Researcher: The target is a DUF2218 domain-containing protein from Streptomyces: MTSRSRARVATDRPQRYAKQLAAHLGRRIETTWDEETGHGRLIFPDGIGTMTAQPGALLLTVEGDAQHLAALKDGAARHLVRFGAKDELTVHWQRNPAAAPARLHPGLHSCDEPTQRTRA

The starting binder is a nanobody, numbered sequentially along its chain: QVQLVESGGGLVQAGGSLRLSCAVSGRSDDDYAVGWFRQAPGKEREFVATIYVSFGITLYADSVKGRFTISRDTAKNMVFLQMNSLKIEDTALYYCAVQENGDKITAMNEDSIDYWGQGTQVTVSS

Predicted starting complex, target first:
């Protein structure tokens, strides 16, 4: 079952924490962090994550098999809270059907759309 | 010092299921990877599956993908290998392995392992 989740992590240091998370995970999986654009990717074997730095926040998304994503969401939250203990970071994942599934007919697997596309 | 104790091996008919467990002690954090490797008689030990415990990132050998699932319980320092739809060729001694300072999860191999368990036998009969 494919699932998507998002979190908005309020912080004055979004690029620092994104870079730190990418570096930590980059020991084990392929990650990118581009300081000039404020975007990064996390390439999991069975899913993909994104990080987007905005003024005052770090936006996170993850998408993939729902069972695998639960552990990834928990791992990311624990690490960001630990990294940002001085800043009292909190992470609240929202299971977000950005492809609002209630609007799609179950008879055919459709695709889309009042979709706000998850940017990658 | 890290210690690994495997359990859950046994004899099972083809098509059946077994669940292996690996208890990891001697670590105070979850920043490590656990792998399962297996060795059939007369063969080299081969990679089966791995999980990076802190993030739950997993990878499987092609021969077991879709049939085996690796998981963890971080509160109990346990890693599990659920083996479904077992085949005769899955017969082997299964080892739990810990990689403390690792490369990419896709590069997990025998030479990157810091600690090995003693192994638990899985025998699949027709």
């Amino acid at each position: 079952m494919t699932s998507r989740s998002r979190a908005r992590v309020a912080t004055d240091r979004p690029q620092r924490y994104a870079k730190q998370l990418a570096a930590h995970l980059g020991r084990r999986i392929e990650t990118t962090w581009d300081e000039e654009t404020g975007h990064g990717r996390l390439i999991f074997p069975d899913g993909i994550g994104t990080m987007t730095a905005q003024p005052g926040a770090l936006l996170l998304t993850v998408e993939g098999d729902a069972q695998h994503l639960a552990a990834l969401k928990d791992g990311a939250a624990r690490h960001l809270v630990r990294f940002g203990a001085k800043d009292e970071l909190t992470v609240h994942w929202q299971r977000n059907p950005a492809a609002a599934p209630a609007r799609l007919h179950p008879g055919l697997h459709s695709c889309d759309e009042p979709t706000q596309r998850t940017r990658a | 010092q890290v210690q690994l104790v495997e359990s859950g091996g046994g004899l099972v008919q083809a098509g059946g299921s077994l669940r292996l467990s690996c208890a990891v002690s001697g670590r105070s954090d979850d920043d490590y990877a656990v792998g399962w490797f297996r060795q059939a008689p007369g063969k080299e030990r081969e990679f089966v599956a791995t999980i990076y415990v802190s993030f739950g990132i997993t990878l499987y050998a092609d021969s077991v993908k879709g049939r085996f699932t690796i998981s963890r319980d971080t509160a109990k320092n346990m890693v599990f290998l659920q083996m479904n739809s077992l085949k005769i060729e899955d017969t082997a001694l299964y080892y739990c392995a810990v990689q403390e300072n690792g490369d990419k999860i896709t590069a997990m191999n025998e030479d990157s392992i810091d600690y090995w368990g003693q192994g638990t036998q899985v025998t699949v009969s027709s």

Where do they meet?

Modeller: At a largely helical site. The target's Leu21, His24, Leu25 and His79 surround the binder's Phe55, while its Ile29, Phe44 and Pro45 meet Ile57. Target Arg27 and Arg78 form salt bridges with CDR1 aspartates, and Arg28 touches both CDR2 and CDR3. All structures and outcomes here are computed and may not reflect real binding.

Researcher: Consider Y52Q in CDR2, where tyrosine hydrogen-bonds to target His24 and lies against Arg28. Does it raise, lower or preserve predicted binding?

Modeller: It lowers it sharply, leaving no reliable pose. Glutamine can form hydrogen bonds, but offers the arginine neither an aromatic face nor a negative charge, which may explain the loss.

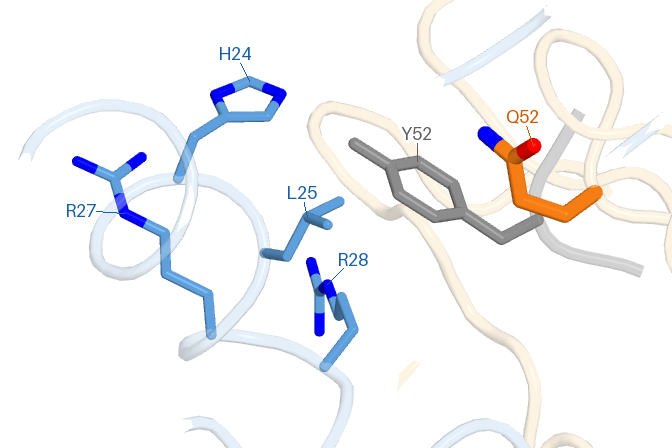
Y52Q beside target His24 and Arg28, with the old side chain gray, the new one orange and target residues blue. Dashes in these pictures mark polar contacts in a single prediction; some don't hold up in repeat predictions, and the text doesn't count them.

Researcher: Identify the impact of K104I with M108D in CDR3. Lys104 hydrogen-bonds to the backbone of target Gly26 and rests on Arg28 and Ile29; Met108 has no stable contact.

Modeller: Predicted binding strength falls steeply, and the placement becomes uncertain. Isoleucine cannot donate a side-chain hydrogen bond, but the new aspartate could also disturb the loop.

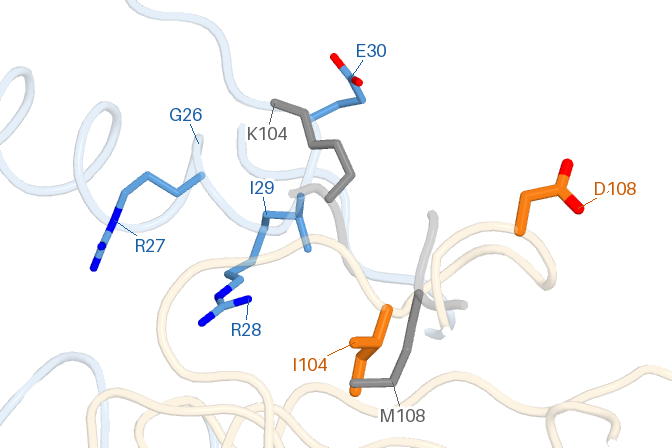
K104I with M108D, laid onto the earlier pose near target Gly26, Arg28 and Ile29.

Researcher: Does S54Y in CDR2 make the nanobody bind better? The serine has a backbone hydrogen bond with target Arg78.

Modeller: Yes, predicted binding goes up, and this candidate becomes the running best. Tyrosine packs against target His24 and His79 and hydrogen-bonds to His79, probably covering surface that serine cannot reach. Binder Asp31 and Lys65 gain salt bridges to target Arg28 and Asp46 respectively, although Tyr52 loses its bond to His24.

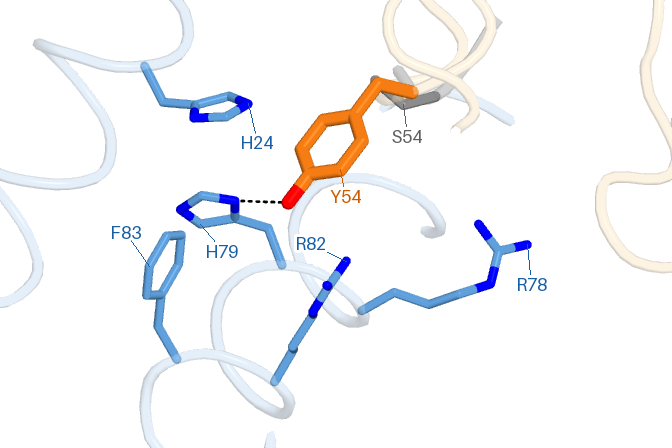
S54Y with target His24, Arg78 and His79.

Researcher: Consider A33I in CDR1 with Y52D. Ala33 has no lasting contact, and Tyr52 now just leans on target Arg28. Which way does binding move?

Modeller: Upward in the prediction, so both mutations join the running best. Ile33 packs against Arg28, and Asp52 keeps the contact there while adding a salt bridge, though binder Phe55 loses touch with target Ala76. Arginine's hydrocarbon stem and charged tip plausibly suit this pairing, but neither mutation can take the credit alone.

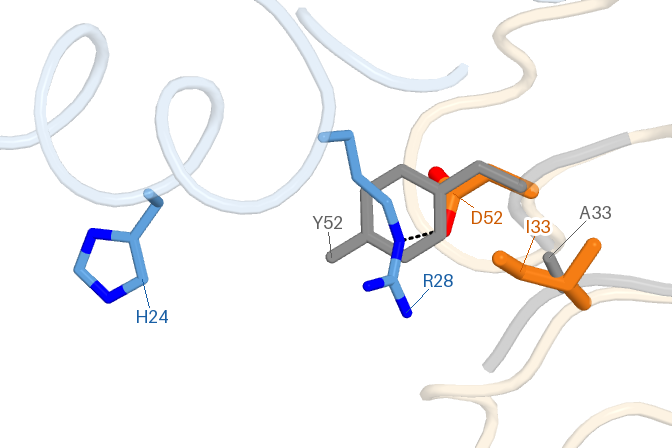
A33I and Y52D with target His24 and Arg28.

Researcher: Identify the impact of D103G in CDR3, where aspartate has a backbone hydrogen bond with target Arg28.

Modeller: Modelled binding strength increases, and Gly103 is carried forward. The same hydrogen bond remains, so the contacts don't explain the gain. Glycine may let the loop adopt its bound shape with less strain.

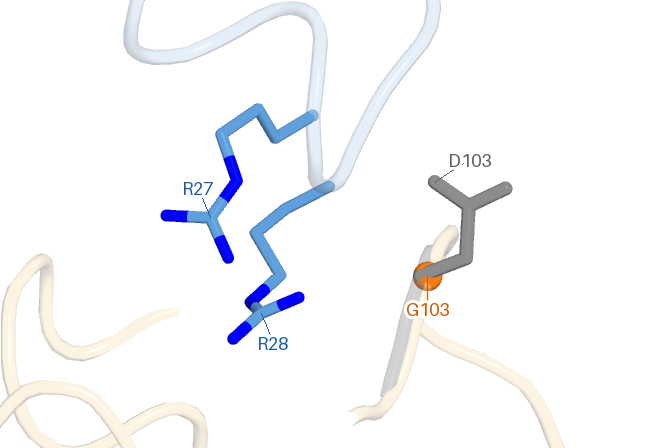
D103G near target Arg27 and Arg28.

Researcher: Does I113F in CDR3 improve binding? The isoleucine makes no steady contact with the target.

Modeller: No, predicted binding stays about the same, and the running best stands. Phenylalanine doesn't engage the target either. A salt bridge appears between binder Asp30 and target Arg82, without evident benefit.

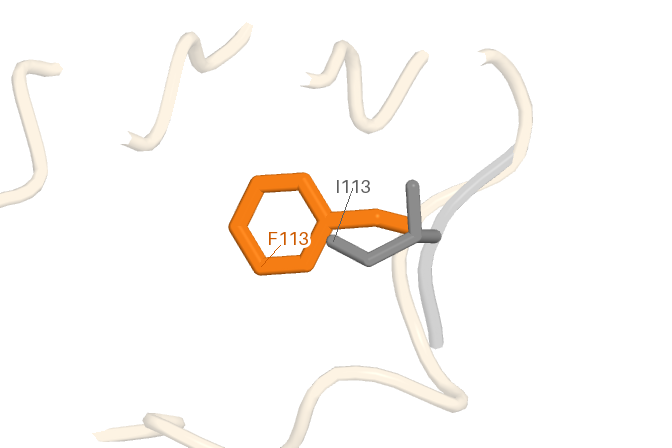
I113F, with the old binder laid onto the new pose and no target residue close enough to draw.

Researcher: Consider F55W with G102Y. Phe55 nestles among target Leu21, His24, Leu25 and His79, while Gly102 has a backbone hydrogen bond with Arg28. Is binding raised, lowered or preserved?

Modeller: Greatly lowered in the model, with no dependable pose. Tryptophan may be too large for the pocket, or tyrosine may crowd the CDR3 loop; this candidate cannot separate the two.

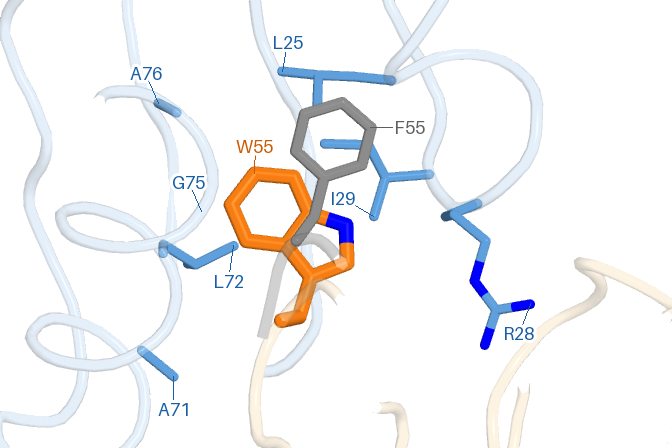
F55W near target Leu25, Ile29, Leu72 and Ala76.

Researcher: Identify the impact of G103D with M108G. Gly103 bonds through its backbone to target Arg28, and Met108 still lacks a regular partner on the target.

Modeller: Expected binding strength drops heavily, and the nanobody has no clear placement. Restoring aspartate undoes an earlier gain, but designs with Asp103 do dock when Met108 is present. That suggests the methionine helps support the loop.

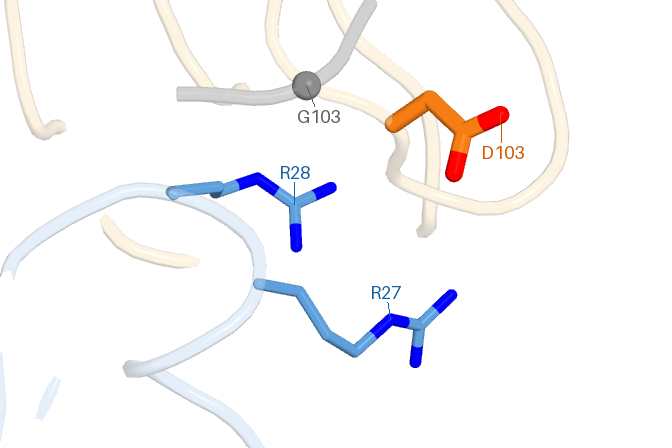
G103D beside target Arg27 and Arg28.

Researcher: Does D52S with G56D help? Asp52 packs and forms a salt bridge with target Arg28, while Gly56 in CDR2 only grazes target Ala71 and Leu72.

Modeller: No, predicted binding is far worse. Ser52 still touches and hydrogen-bonds to Arg28 but cannot pair with its charge, and Asp56 sits near the target's negative Asp74. Binder Phe55 shifts from Leu21 toward Arg27 and Arg28, and the binder's Asp30 and Tyr54 lose their bonds to target Arg78 and His79. Lost attraction and new repulsion could both contribute.

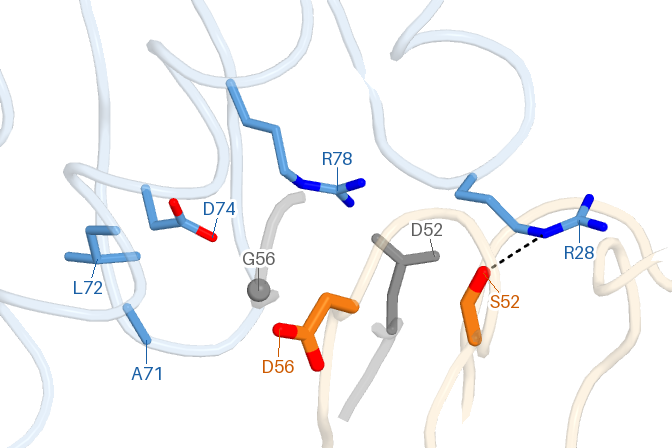
D52S and G56D with target Arg28, Ala71, Leu72 and Asp74.

Researcher: Consider E110P, at a CDR3 glutamate with no persistent target contact. What happens to binding?

Modeller: The prediction roughly preserves it, so Glu110 stays. Proline makes no stable contact either, and the loop seems to tolerate its rigidity here.

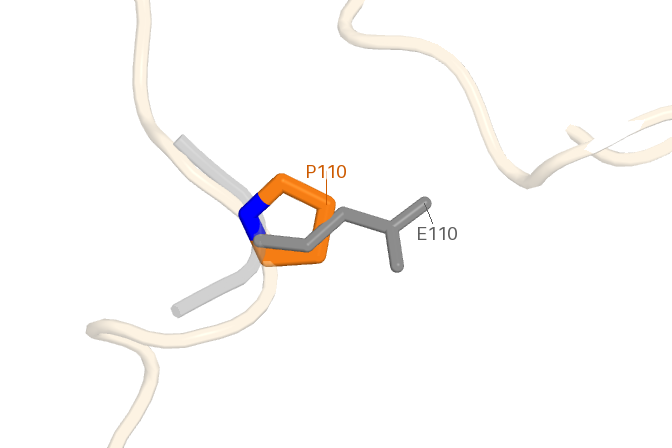
E110P, with no target residue near enough to draw.

Researcher: Identify the impact of F55R with G102F. These again replace the ring among the target's leucines and histidines, and the glycine bonded to its Arg28.

Modeller: Predicted binding strength decreases greatly, with no trustworthy pose. Arginine would bring positive charge into a partly hydrophobic pocket on an arginine-rich surface. Bulk at binder position 102 is an equally possible cause.

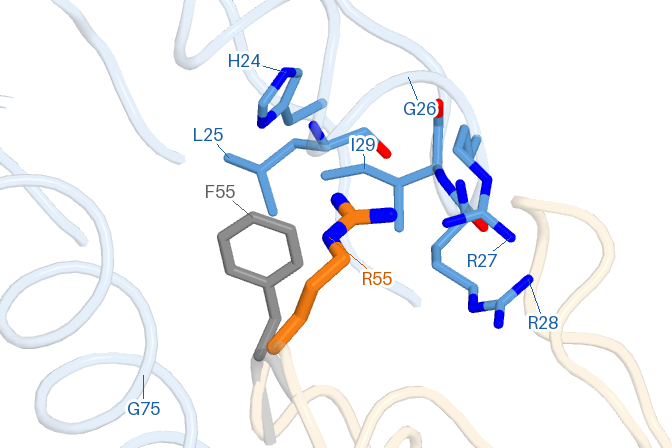
F55R, laid onto the earlier pose near target His24, Leu25 and Arg28.

Researcher: Does Y54S improve binding? The tyrosine currently rests on target His79 and hydrogen-bonds to it.

Modeller: No, modelled binding is much weaker. Serine also hydrogen-bonds to His79 and regains the backbone bond with Arg78, but the ring's packing is gone. The binder's Phe55, Ile57 and Thr69 also lose contacts with target Leu21, Arg28 and Gln67 respectively. The ring therefore seems to matter more than the hydroxyl.

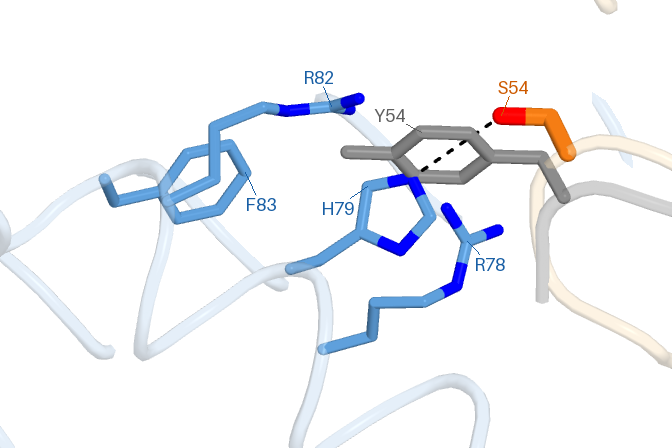
Y54S beside target Arg78 and His79.

Researcher: Consider K104V. Lys104 now hydrogen-bonds to the backbone of target Gly26 and Ile29, pairs backbone to backbone with Arg27, and lies along Arg28 and Ile29. Does binding rise, fall or hold?

Modeller: It falls a long way in the prediction, and no convincing pose emerges. This single mutation isolates the lysine's importance. Short, branched valine probably cannot replace its long stem or hydrogen-bonding tip, which fits the earlier isoleucine candidate too.

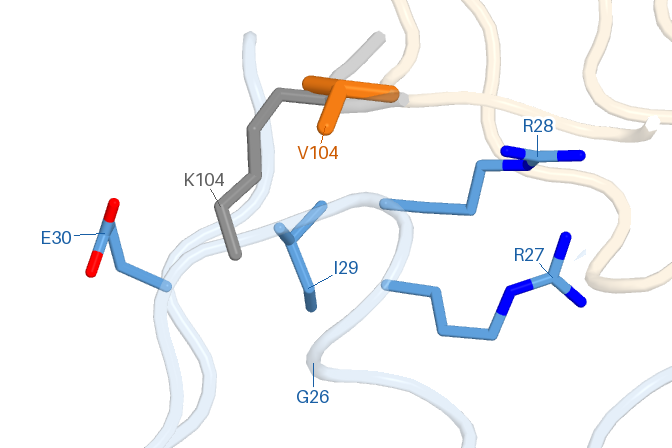
K104V, laid onto the earlier pose along target Gly26 to Glu30.

Researcher: Identify the impact of T58K in CDR2, where threonine just brushes target Pro45 and His68.

Modeller: Computed binding strength decreases, so Thr58 stays. Lysine packs against His68 and binder Phe55 touches target Gly75, but binder Thr69 loses its hydrogen bond to Gln67. The added packing may not make up for disturbing this edge of the interface.

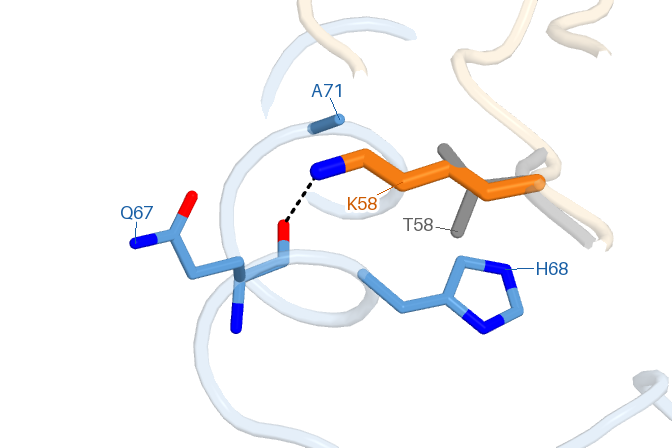
T58K with target Gln67, His68 and Ala71.

Researcher: Does F55D with I105F give better binding? Phe55 occupies the target's leucine and histidine pocket, while Ile105 in CDR3 pairs backbones with target Arg28 and touches Pro45.

Modeller: No, it is predicted to bind far worse, without a settled pose. Burying aspartate beside leucines is likely costly, and the larger residue at 105 could disrupt the backbone pairing. Their separate effects are unknown.

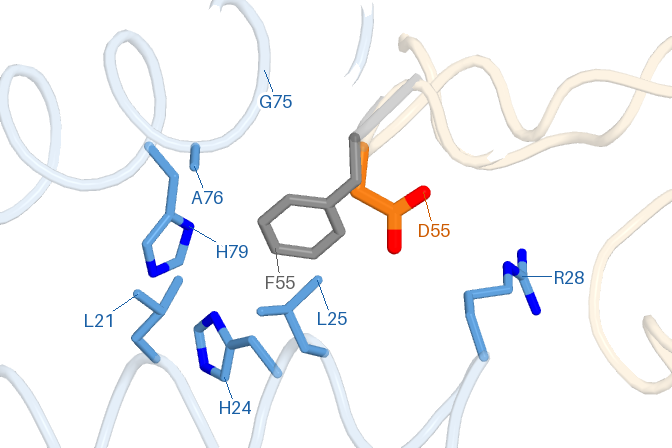
F55D, laid onto the earlier pose among target Leu21, His24, Leu25 and His79.

Researcher: Which design comes out best overall?

Modeller: The one carrying A33I, Y52D, S54Y and D103G, which has a confidently modelled interface and is predicted to bind far better than the start: QVQLVESGGGLVQAGGSLRLSCAVSGRSDDDYIVGWFRQAPGKEREFVATIDVYFGITLYADSVKGRFTISRDTAKNMVFLQMNSLKIEDTALYYCAVQENGGKITAMNEDSIDYWGQGTQVTVSS

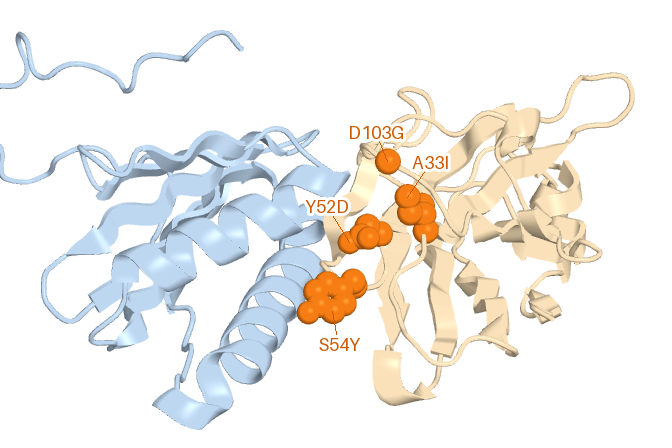
The final complex, with the target pale blue, the binder pale orange and side chains that differ from the start as orange spheres.

Researcher: What does this target want from a binder?

Modeller: The predictions favor surrounding target Arg28 with acidic Asp31 and Asp52, hydrophobic Ile33, and the CDR3 backbone from 102 to 105. Within that stretch, they favor glycine at 103 and a long, hydrogen-bonding lysine at 104.

In CDR2, they favor the Tyr54 ring against target His79. Phe55 in the leucine and histidine pocket and Ile57 against target Ile29, Phe44 and Pro45 supply hydrophobic packing. Around the edge, binder Asp30, Lys65 and Arg72 pair with target Arg78, Asp46 and Asp74 respectively.

The predictions argue against glutamine at 52, serine at 54, lysine at 58 and short hydrophobic residues at 104. Replacing Phe55 or Met108, enlarging Gly102 or Ile105, and combining serine at 52 with aspartate at 56 also look risky, though that evidence comes only from paired mutations.